The target is a bacterial Rieske (2Fe-2S) protein.

Target sequence: MNDDWHFAIDADEVDDEDVMPVELNGEEIAVYRVDDFFFATSDKCTHGDAYLSEGIVVGTVIECPLHQGRFCLKTGKALSAPVSAPIKTFDVKLDDGKVYVRLPRGDEE

Starting binder, a nanobody numbered sequentially from its first residue: QVQLQESGGGLVQAGSSLRLACAATGSSVRIFDMGWYRQAPGKQRGMVAIIEEDGRAKYADSVKGRFTISRDNAKNTVYLQMNSLKPEDTATYYCHAERNWTNDYSDEPNHYWGQGTQVTVSS

This is the structural model for those sequences.
């Protein structure tokens, strides 16, 4: 399993087809809910000037609020110009109503 | 949790059509890959059709042009329209739902199966 799971947010705090920002060990992370399923990515868009948590979730796609770049929540892949670099994704789990995010093992623990 | 319930099977003559339905309950399946598989006695279960979240579909070669998979997310239901049925289509047909993303470590299955519905095509 993994020793780097961090509590991020209660599941009830993320509305369906919506997103909430969290900061875990200095990482700015966006946590998304689609139906009863959760996803996590870096909150910074790959252009660096916008936060995905301020964007729009449609199905499993997040649209950045600047330039309308779209990314797949399942894979992090860029889906439309002008973006082409993928966004970083994180593993998640839902356990007893709480959403956890796995961070890379490191010295920030 | 997802439960899948198939319906629409039966005994028909060759050349007939049938429409199978798979109703999902428990959770929405709109972001899953949904599919139909079939198993004849003495054979392994094989893919018939798969439909992805965005509506793209894949078919086994033996059913291309005769079968159509579709989904109605408002009803949480997937269909298989089967035209020009042949005796070799005789099988139990199973609905399948798959969570196709690997970054979810919640304690939930990645695959869900229905109980199956029998389709028998007589010559």
């Amino acid at each position: 399993m993994n020793d780097d799971w961090h509590f991020a947010i209660d599941a009830d705090e993320v509305d369906d087809e919506d997103v909430m920002p969290v900061e875990l060990n200095g990482e700015e992370i966006a946590v998304y809910r689609v139906d009863d399923f959760f996803f996590a990515t870096s909150d910074k868009c790959t252009h660096g000037d916008a936060y995905l948590s301020e964007g729009i979730v449609v199905g499993t796609v997040i649209e950045c609020p600047l330039h309308q770049g779209r990314f797949c929540l399942k894979t992090g892949k860029a889906l439309s110009a002008p973006v082409s670099a993928p966004i970083k994704t994180f593993d998640v789990k839902l356990d007893d109503g709480k959403v956890y995010v796995r961070l890379p093992r490191g010295d920030e623990e | 949790q997802v439960q899948l319930q198939e319906s629409g099977g039966g005994l028909v003559q060759a050349g007939s059509s049938l429409r199978l339905a798979c109703a999902a309950t428990g959770s929405s399946v709109r972001i899953f890959d949904m599919g139909w598989y079939r198993q004849a006695p003495g054979k392994q279960r094989g893919m018939v059709a798969i439909i992805e979240e965005d509506g793209r579909a894949k078919y086994a070669d033996s059913v291309k042009g005769r079968f159509t998979i579709s989904r109605d997310n408002a009803k949480n239901t997937v269909y298989l329209q089967m035209n020009s049925l042949k005796p070799e289509d005789t099988a139990t047909y199973y609905c399948h739902a798959e969570r196709n993303w690997t970054n979810d470590y919640s304690d939930e299955p990645n695959h869900y199966w229905g109980q199956g519905t029998q389709v028998t095509v007589s010559s």

The structures here are computed models, and every change in binding described is likewise predicted, not measured.

The first mutant carried two mutations, S28H in CDR1 and N103W in CDR3. The S28H, N103W form of the binder was predicted to grip the target much less tightly, so the starting design remained the incumbent. In that design, the binder's S28 hydrogen-bonded to the target's D35 and rested against it, while N103 lay against D91 and paired backbone to backbone with V92. The model could not place either new side chain reliably. Tryptophan is far bulkier than asparagine and may not have fitted, but the mutations came together, so neither can be blamed alone.

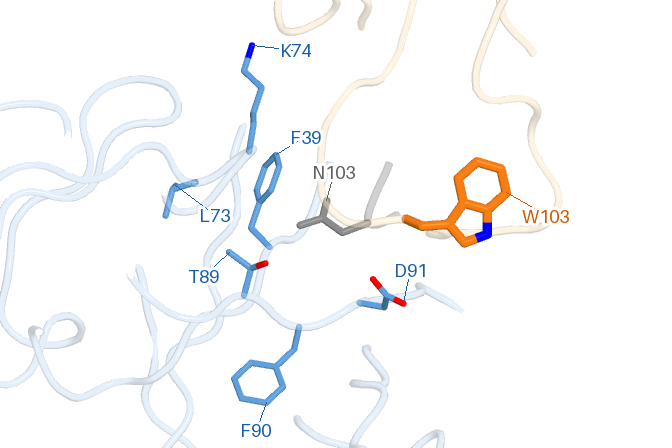
Close-up of N103W, with the old side chain in gray, the new one in orange and the target's residues, including L73, K74 and D91, in blue. Here and below, any dashes link polar atoms that lie close in one sampled model; some don't hold up in repeat predictions, and the text doesn't count them.

The next mutant changed a single CDR1 residue, F32L. Against the incumbent, F32L was predicted to lose heavily on binding, and it was dropped. F32 had set its aromatic ring against the target's F37. Leucine is also greasy, but it is smaller and has no ring, and the model found no dependable position for it. The likely inference is that this spot wanted an aromatic partner for F37, not just any hydrophobic one.

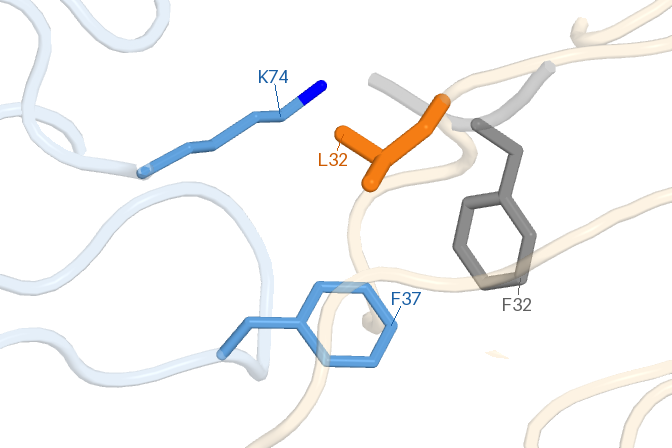
Close-up of F32L, laid onto the earlier design's pose, with the target's F37 and K74.

Then came S27T in CDR1 together with Y105F in CDR3. Per the modelling, S27T with Y105F appeared to compromise binding badly, and the incumbent stood. S27 had only grazed the target's D36. Y105 did more: it packed against W5, D91 and R102, hydrogen-bonded to R102, and paired through its backbone with V92. Phenylalanine lacks tyrosine's hydroxyl, so that side chain could no longer hydrogen-bond to R102. Whether this caused the drop is unclear, since neither new residue was placed with confidence and S27 had changed too.

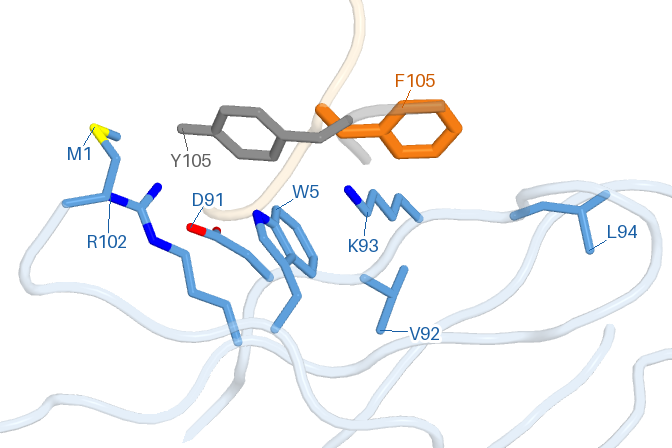
Close-up of Y105F, with the target's W5, D91, V92 and R102 among the residues drawn.

R99N and S106A, both in CDR3, were tried as a pair. As a result of R99N and S106A, affinity toward the target was predicted to be lost by a wide margin, and neither mutation was kept. R99 had made only slight contact with F37, and N99 held no lasting contact at all. The S106 side chain had hydrogen-bonded to the backbone of L94. Alanine has no hydroxyl to do that, although A106 now packed on W5 and K93 and paired by backbone with V92. S27, S28 and T102 gained contacts, but N100 lost its packing on K74, N103 its backbone pairing with V92, and Y105 its packing on W5. Those losses among the neighbors may have outweighed the gains.

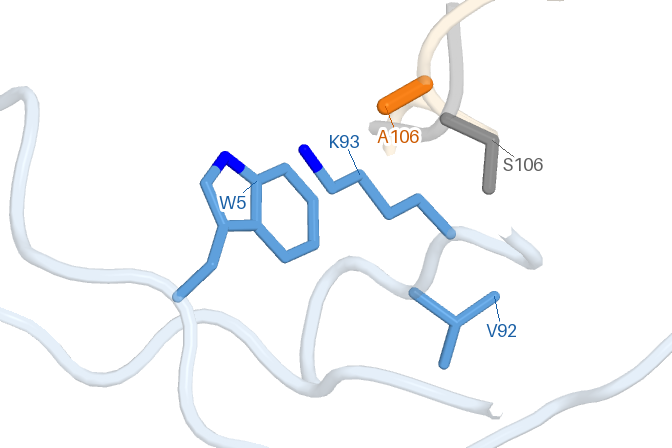
Close-up of S106A, with the old binder laid onto the new pose and the target's W5, V92 and K93 drawn.

The following mutant was D104E, also in CDR3. The D104E form of the binder was predicted to grip the target more tightly, a plain improvement, and it became the incumbent. D104 had only brushed F37 and V92. E104 packed on F37, F38 and V92, and its side chain hydrogen-bonded to the backbone of F38. Glutamate keeps aspartate's negative charge on a chain one carbon longer, and that extra reach probably helped. Elsewhere, the side chains of E53 and N103 gained hydrogen bonds to the backbones of T60 and L73. N103 lost its packing on D91, and S106 lost its bond to L94, so that bond was evidently not essential in the model.

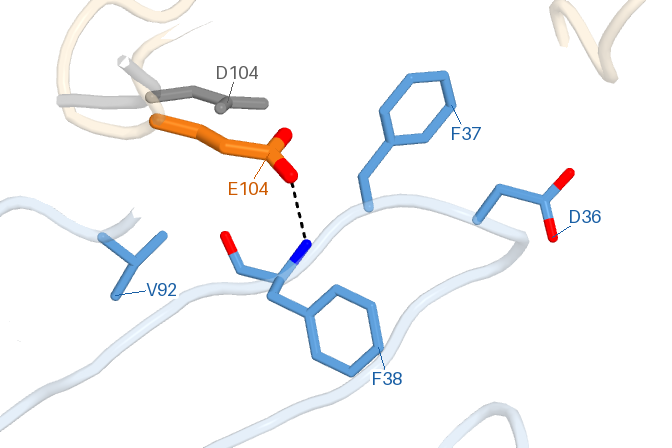
Close-up of D104E, with the target's D36, F37, F38 and V92.

I31W put a large aromatic residue into CDR1. Against the incumbent, I31W was predicted to lose on binding by a wide margin, and it was set aside. I31 had packed on F37, F39 and T60, while its own backbone hydrogen-bonded to K74. The model gave W31 no trustworthy placement. Tryptophan is much larger than isoleucine, so the simplest inference is that it did not fit the space I31 had filled.

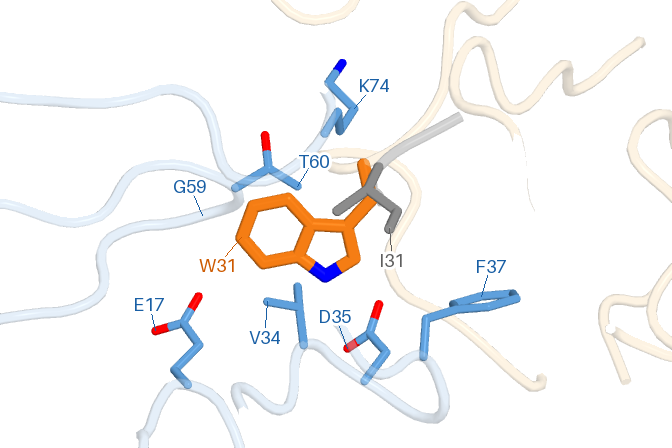
Close-up of I31W, with the target's V34, F37, T60 and K74 among the residues drawn.

The next pair was S27T in CDR1 and E53Y in CDR2. Per the modelling, S27T with E53Y appeared to compromise binding severely, and the incumbent was unchanged. S27 had made only light contact with D36 and F37. E53 was much busier: its side chain hydrogen-bonded to T60, including T60's backbone, and formed a salt bridge with K74. Tyrosine has no negative charge with which to answer that lysine, a plausible cost. Neither replacement was placed reliably, and the pair does not separate their effects.

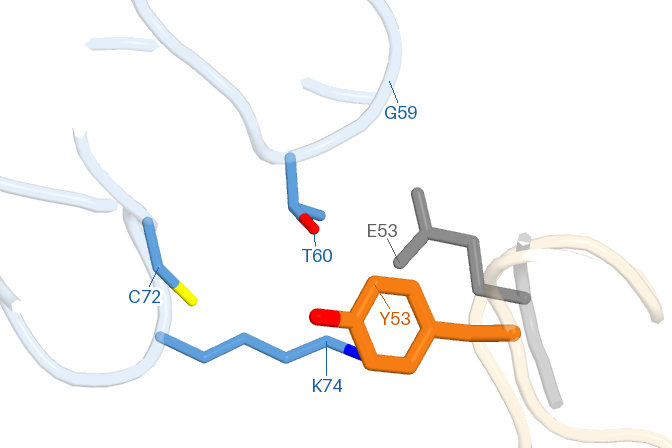
Close-up of E53Y, laid onto the earlier design's pose, with the target's G59, T60, C72 and K74.

S28Y in CDR1 and Y105V in CDR3 were then tried together. As a result of S28Y and Y105V, affinity toward the target was predicted to be gained, again a plain improvement, and both mutations were carried forward. Y28 still packed on D35 but no longer hydrogen-bonded to it. V105 kept its packing on W5 and D91 and its backbone pairing with V92, while the hydrogen bond to R102 disappeared. The listed contacts thus shrank as the prediction improved, so they do not explain the gain. Nor do they show which mutation deserved the credit.

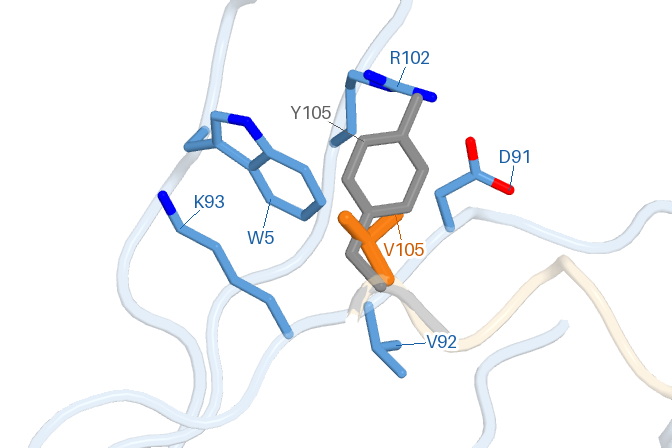
Close-up of Y105V, with the target's W5, D91, V92, K93 and R102.

I31M replaced the CDR1 isoleucine with a residue of similar size but a different shape. The I31M form of the binder was predicted to grip the target far less tightly, and I31 was retained. M31 still packed on F37, F39 and T60, added V34 and K74, and kept its backbone hydrogen bond to K74. N103 also gained packing on F39, while E53 lost its bond to T60's backbone. Methionine's chain is more flexible than isoleucine's, which may have cost something, but these contacts do not account for so large a drop.

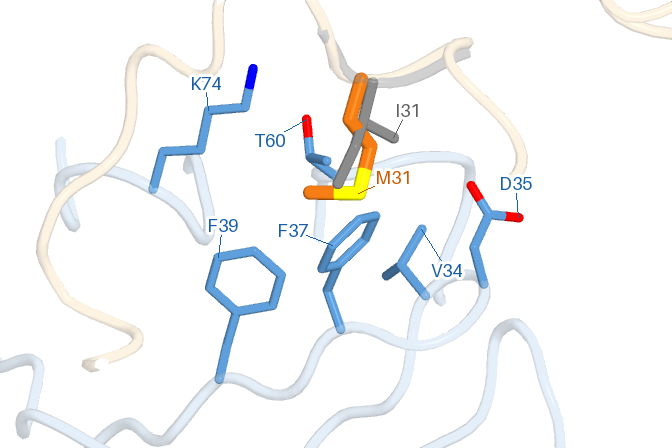
Close-up of I31M, with the target's V34, F37, F39, T60 and K74 among the residues drawn.

N103S, in CDR3, was tested alone. Against the incumbent, N103S was predicted to lose heavily on binding, and it was rejected. The N103 side chain had hydrogen-bonded to the backbones of L73 and K74 and packed on K74. S103 kept only the backbone pairing with V92. Serine is polar too, but shorter than asparagine, and probably could not reach the same partners.

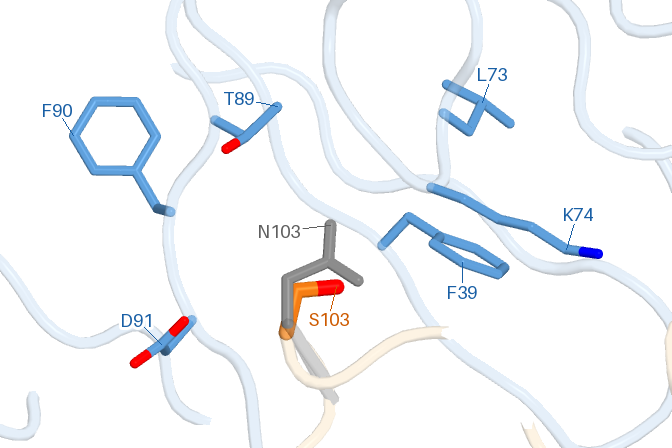
Close-up of N103S, with the target's F39, L73, K74 and D91 among the residues drawn.

Two CDR1 mutations followed, Y28L and I31V. Per the modelling, Y28L with I31V appeared to compromise binding by a wide margin, and neither was kept. L28 left D35 and packed on F37 instead. V31 kept F37, T60 and its backbone bond to K74 and touched V34, but gave up F39. S27 gained packing on D35, R30 lost its own there, and E53 lost both its packing on T60 and its bond to T60's backbone. Valine is one carbon smaller than isoleucine and may have filled the site less well, though Y28L could equally have contributed.

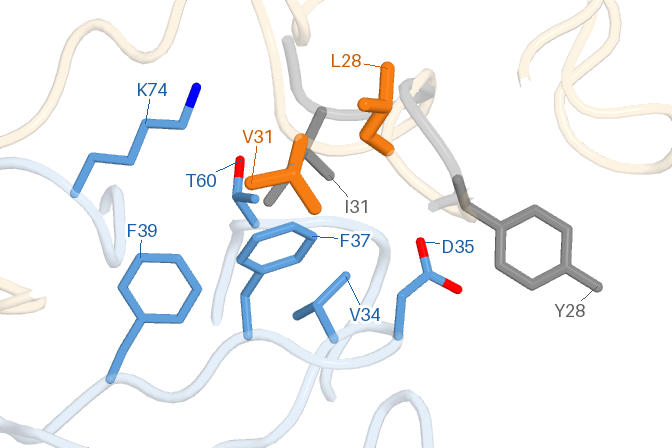
Close-up of I31V and Y28L, with the target's V34, D35, F37 and F39 among the residues drawn.

R30I in CDR1 was paired with E53L in CDR2. As a result of R30I and E53L, affinity toward the target was predicted to be lost on a large scale, and the incumbent held. R30 had formed salt bridges with D16, E17 and D35, and E53 had formed one with K74 besides its bonds to T60. Isoleucine and leucine carry no charge, so all these salt bridges became impossible, a likely reason for the loss. The model placed neither side chain dependably, and the two costs cannot be divided.

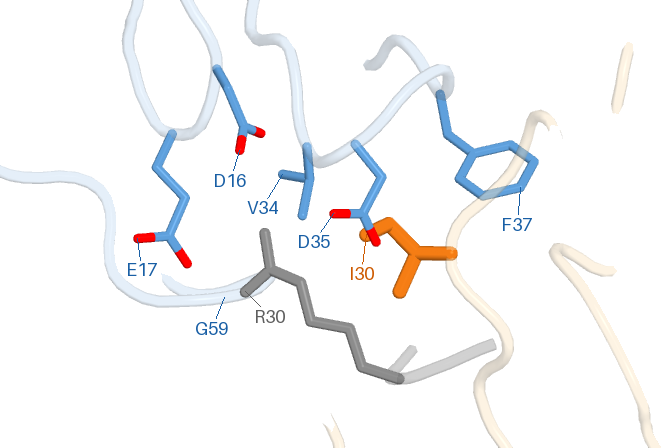
Close-up of R30I, laid onto the earlier design's pose, with the target's D16, E17 and D35 among the residues drawn.

S27E, in CDR1, was a single mutation. The S27E form of the binder was predicted to grip the target about as tightly as before, so the incumbent was left as it was. S27 had just skimmed F37, whereas E27 packed on it. Glutamate's charge has no particular use against a phenylalanine, which may be why the added contact brought no predicted benefit.

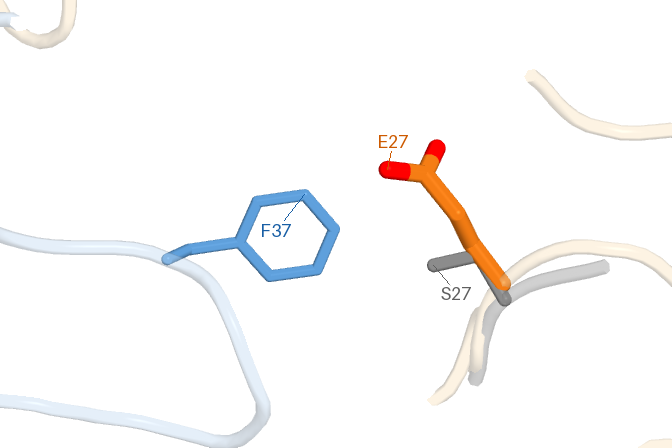
Close-up of S27E, with the target's F37.

Y28R placed a positive charge in CDR1. Against the incumbent, Y28R was predicted to lose on binding by a wide margin, and Y28 stayed. Y28 had packed on D35. Arginine might have been expected to suit that acidic residue, yet the model found no secure placement for it. One possibility is repulsion from the binder's own R30 close by, but the contacts do not settle the matter.

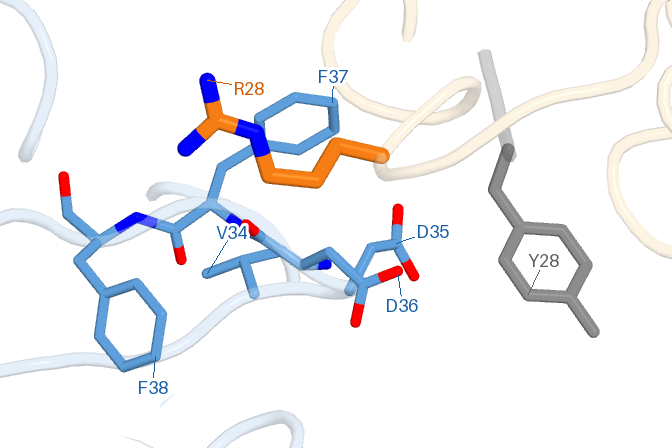
Close-up of Y28R, laid onto the earlier design's pose, with the target's D35, D36 and F37 among the residues drawn.

E104I and V105N changed neighboring CDR3 residues. Per the modelling, E104I with V105N appeared to compromise binding strongly, and both were discarded. I104 kept V92 and gained a backbone hydrogen bond to D91, but lost F37 and the side-chain bond to F38's backbone, which isoleucine cannot make. N105 kept only W5, losing D91 and the backbone pairing with V92. R30 also lost its packing on E17, and N103 its contacts with K74. With damage at both positions, the blame cannot be assigned.

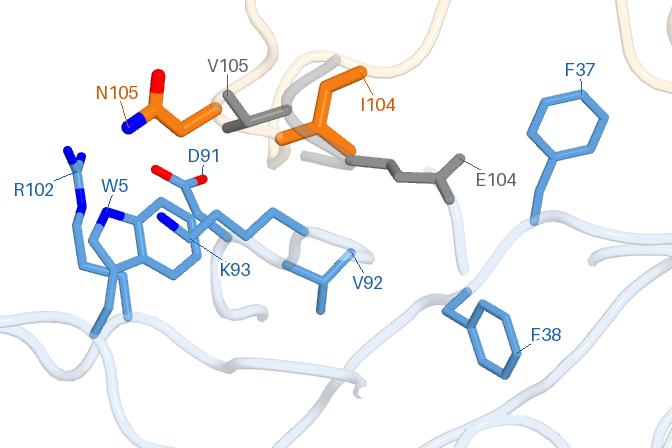
Close-up of V105N and E104I, with the target's W5, F37, F38, D91 and V92 among the residues drawn.

R30L in CDR1 was combined with T102Q in CDR3. As a result of R30L and T102Q, affinity toward the target was predicted to be lost by a wide margin, and the incumbent remained. L30 merely grazed D35, and the salt bridges with D16, E17 and D35 were gone, as expected for an uncharged side chain. Residue 102 touched D91 only lightly before and after. The visible damage was therefore at position 30, although T102Q was not tested separately.

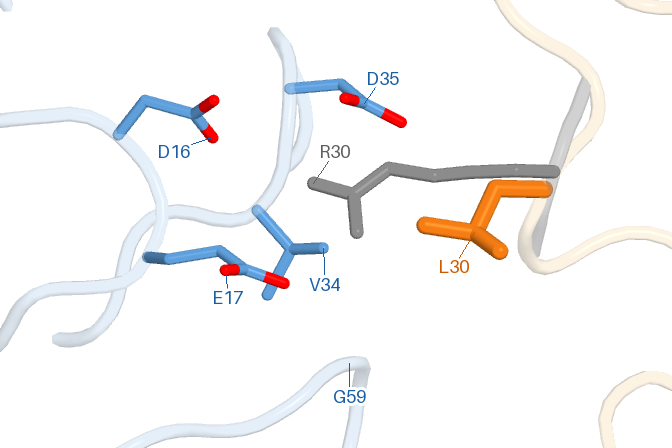
Close-up of R30L, with the target's D16, E17 and D35 among the residues drawn.

N103S returned, this time with E104I. The N103S, E104I form of the binder was predicted to grip the target much less tightly, and it was not adopted. S103 retained only a faint contact with V92. I104 packed on F37 and F38 but lost V92 and the side-chain bond to F38's backbone. R30 lost its packing on E17, N100 its hydrogen bond to K74, and V105 its packing on D91. N103S alone had already been predicted to be costly, so this pair does not show how much E104I added.

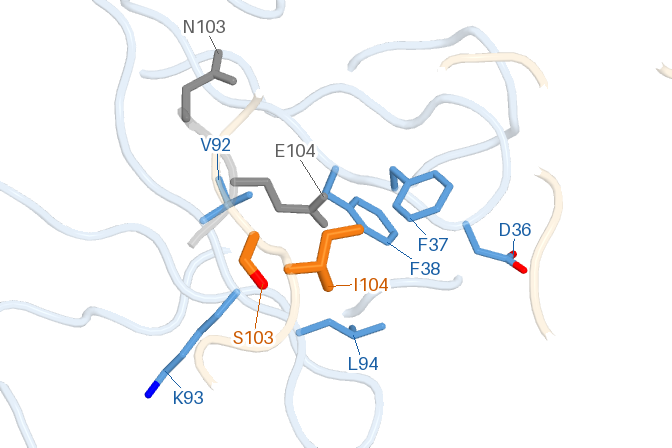
Close-up of N103S and E104I, with the old binder laid onto the new pose and the target's F37, F38 and V92 among the residues drawn.

The overall best was therefore the mutant carrying D104E, S28Y and Y105V, predicted to bind better than the starting design.

Final binder: QVQLQESGGGLVQAGSSLRLACAATGSYVRIFDMGWYRQAPGKQRGMVAIIEEDGRAKYADSVKGRFTISRDNAKNTVYLQMNSLKPEDTATYYCHAERNWTNEVSDEPNHYWGQGTQVTVSS

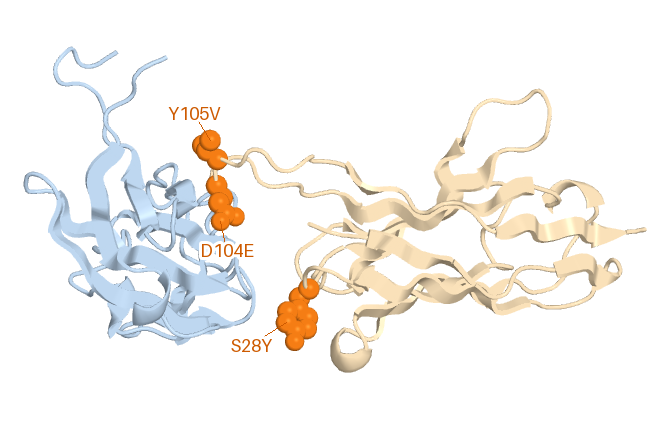
The whole final complex, with the target in pale blue, the binder in pale orange and the side chains that differ from the start shown as orange spheres.

What did this target want from a binder, as far as the predictions can say? Its surface offered a greasy patch around F37 and F39, acidic residues D16, E17 and D35, and a lysine, K74. The predictions favored isoleucine at 31, where tryptophan and methionine each lost alone and valine lost in a pair, and phenylalanine rather than leucine at 32. Position 30 seemed to need a positive charge facing the acids, and position 53 a negative one facing K74, though every mutation there was tested alongside another.

In CDR3, asparagine at 103 was favored over serine for its reach to L73 and K74. Glutamate at 104 was favored over aspartate, while isoleucine there appeared only in losing pairs. Position 105 accepted valine in a winning pair, so the tyrosine's bond to R102 looked dispensable; keeping the backbone pairing with V92 seems prudent. Tyrosine at 28 came from that same pair, and replacing it with arginine was predicted to be costly. Position 27 sat at the edge, where glutamate made no real difference. N100 and W101 made contacts with K74, and W101 also with F37 and F39, but neither was varied, so their importance remains untested.

The predictions advise against uncharged residues at 30 and 53, resizing or reshaping 31, and shortening 103.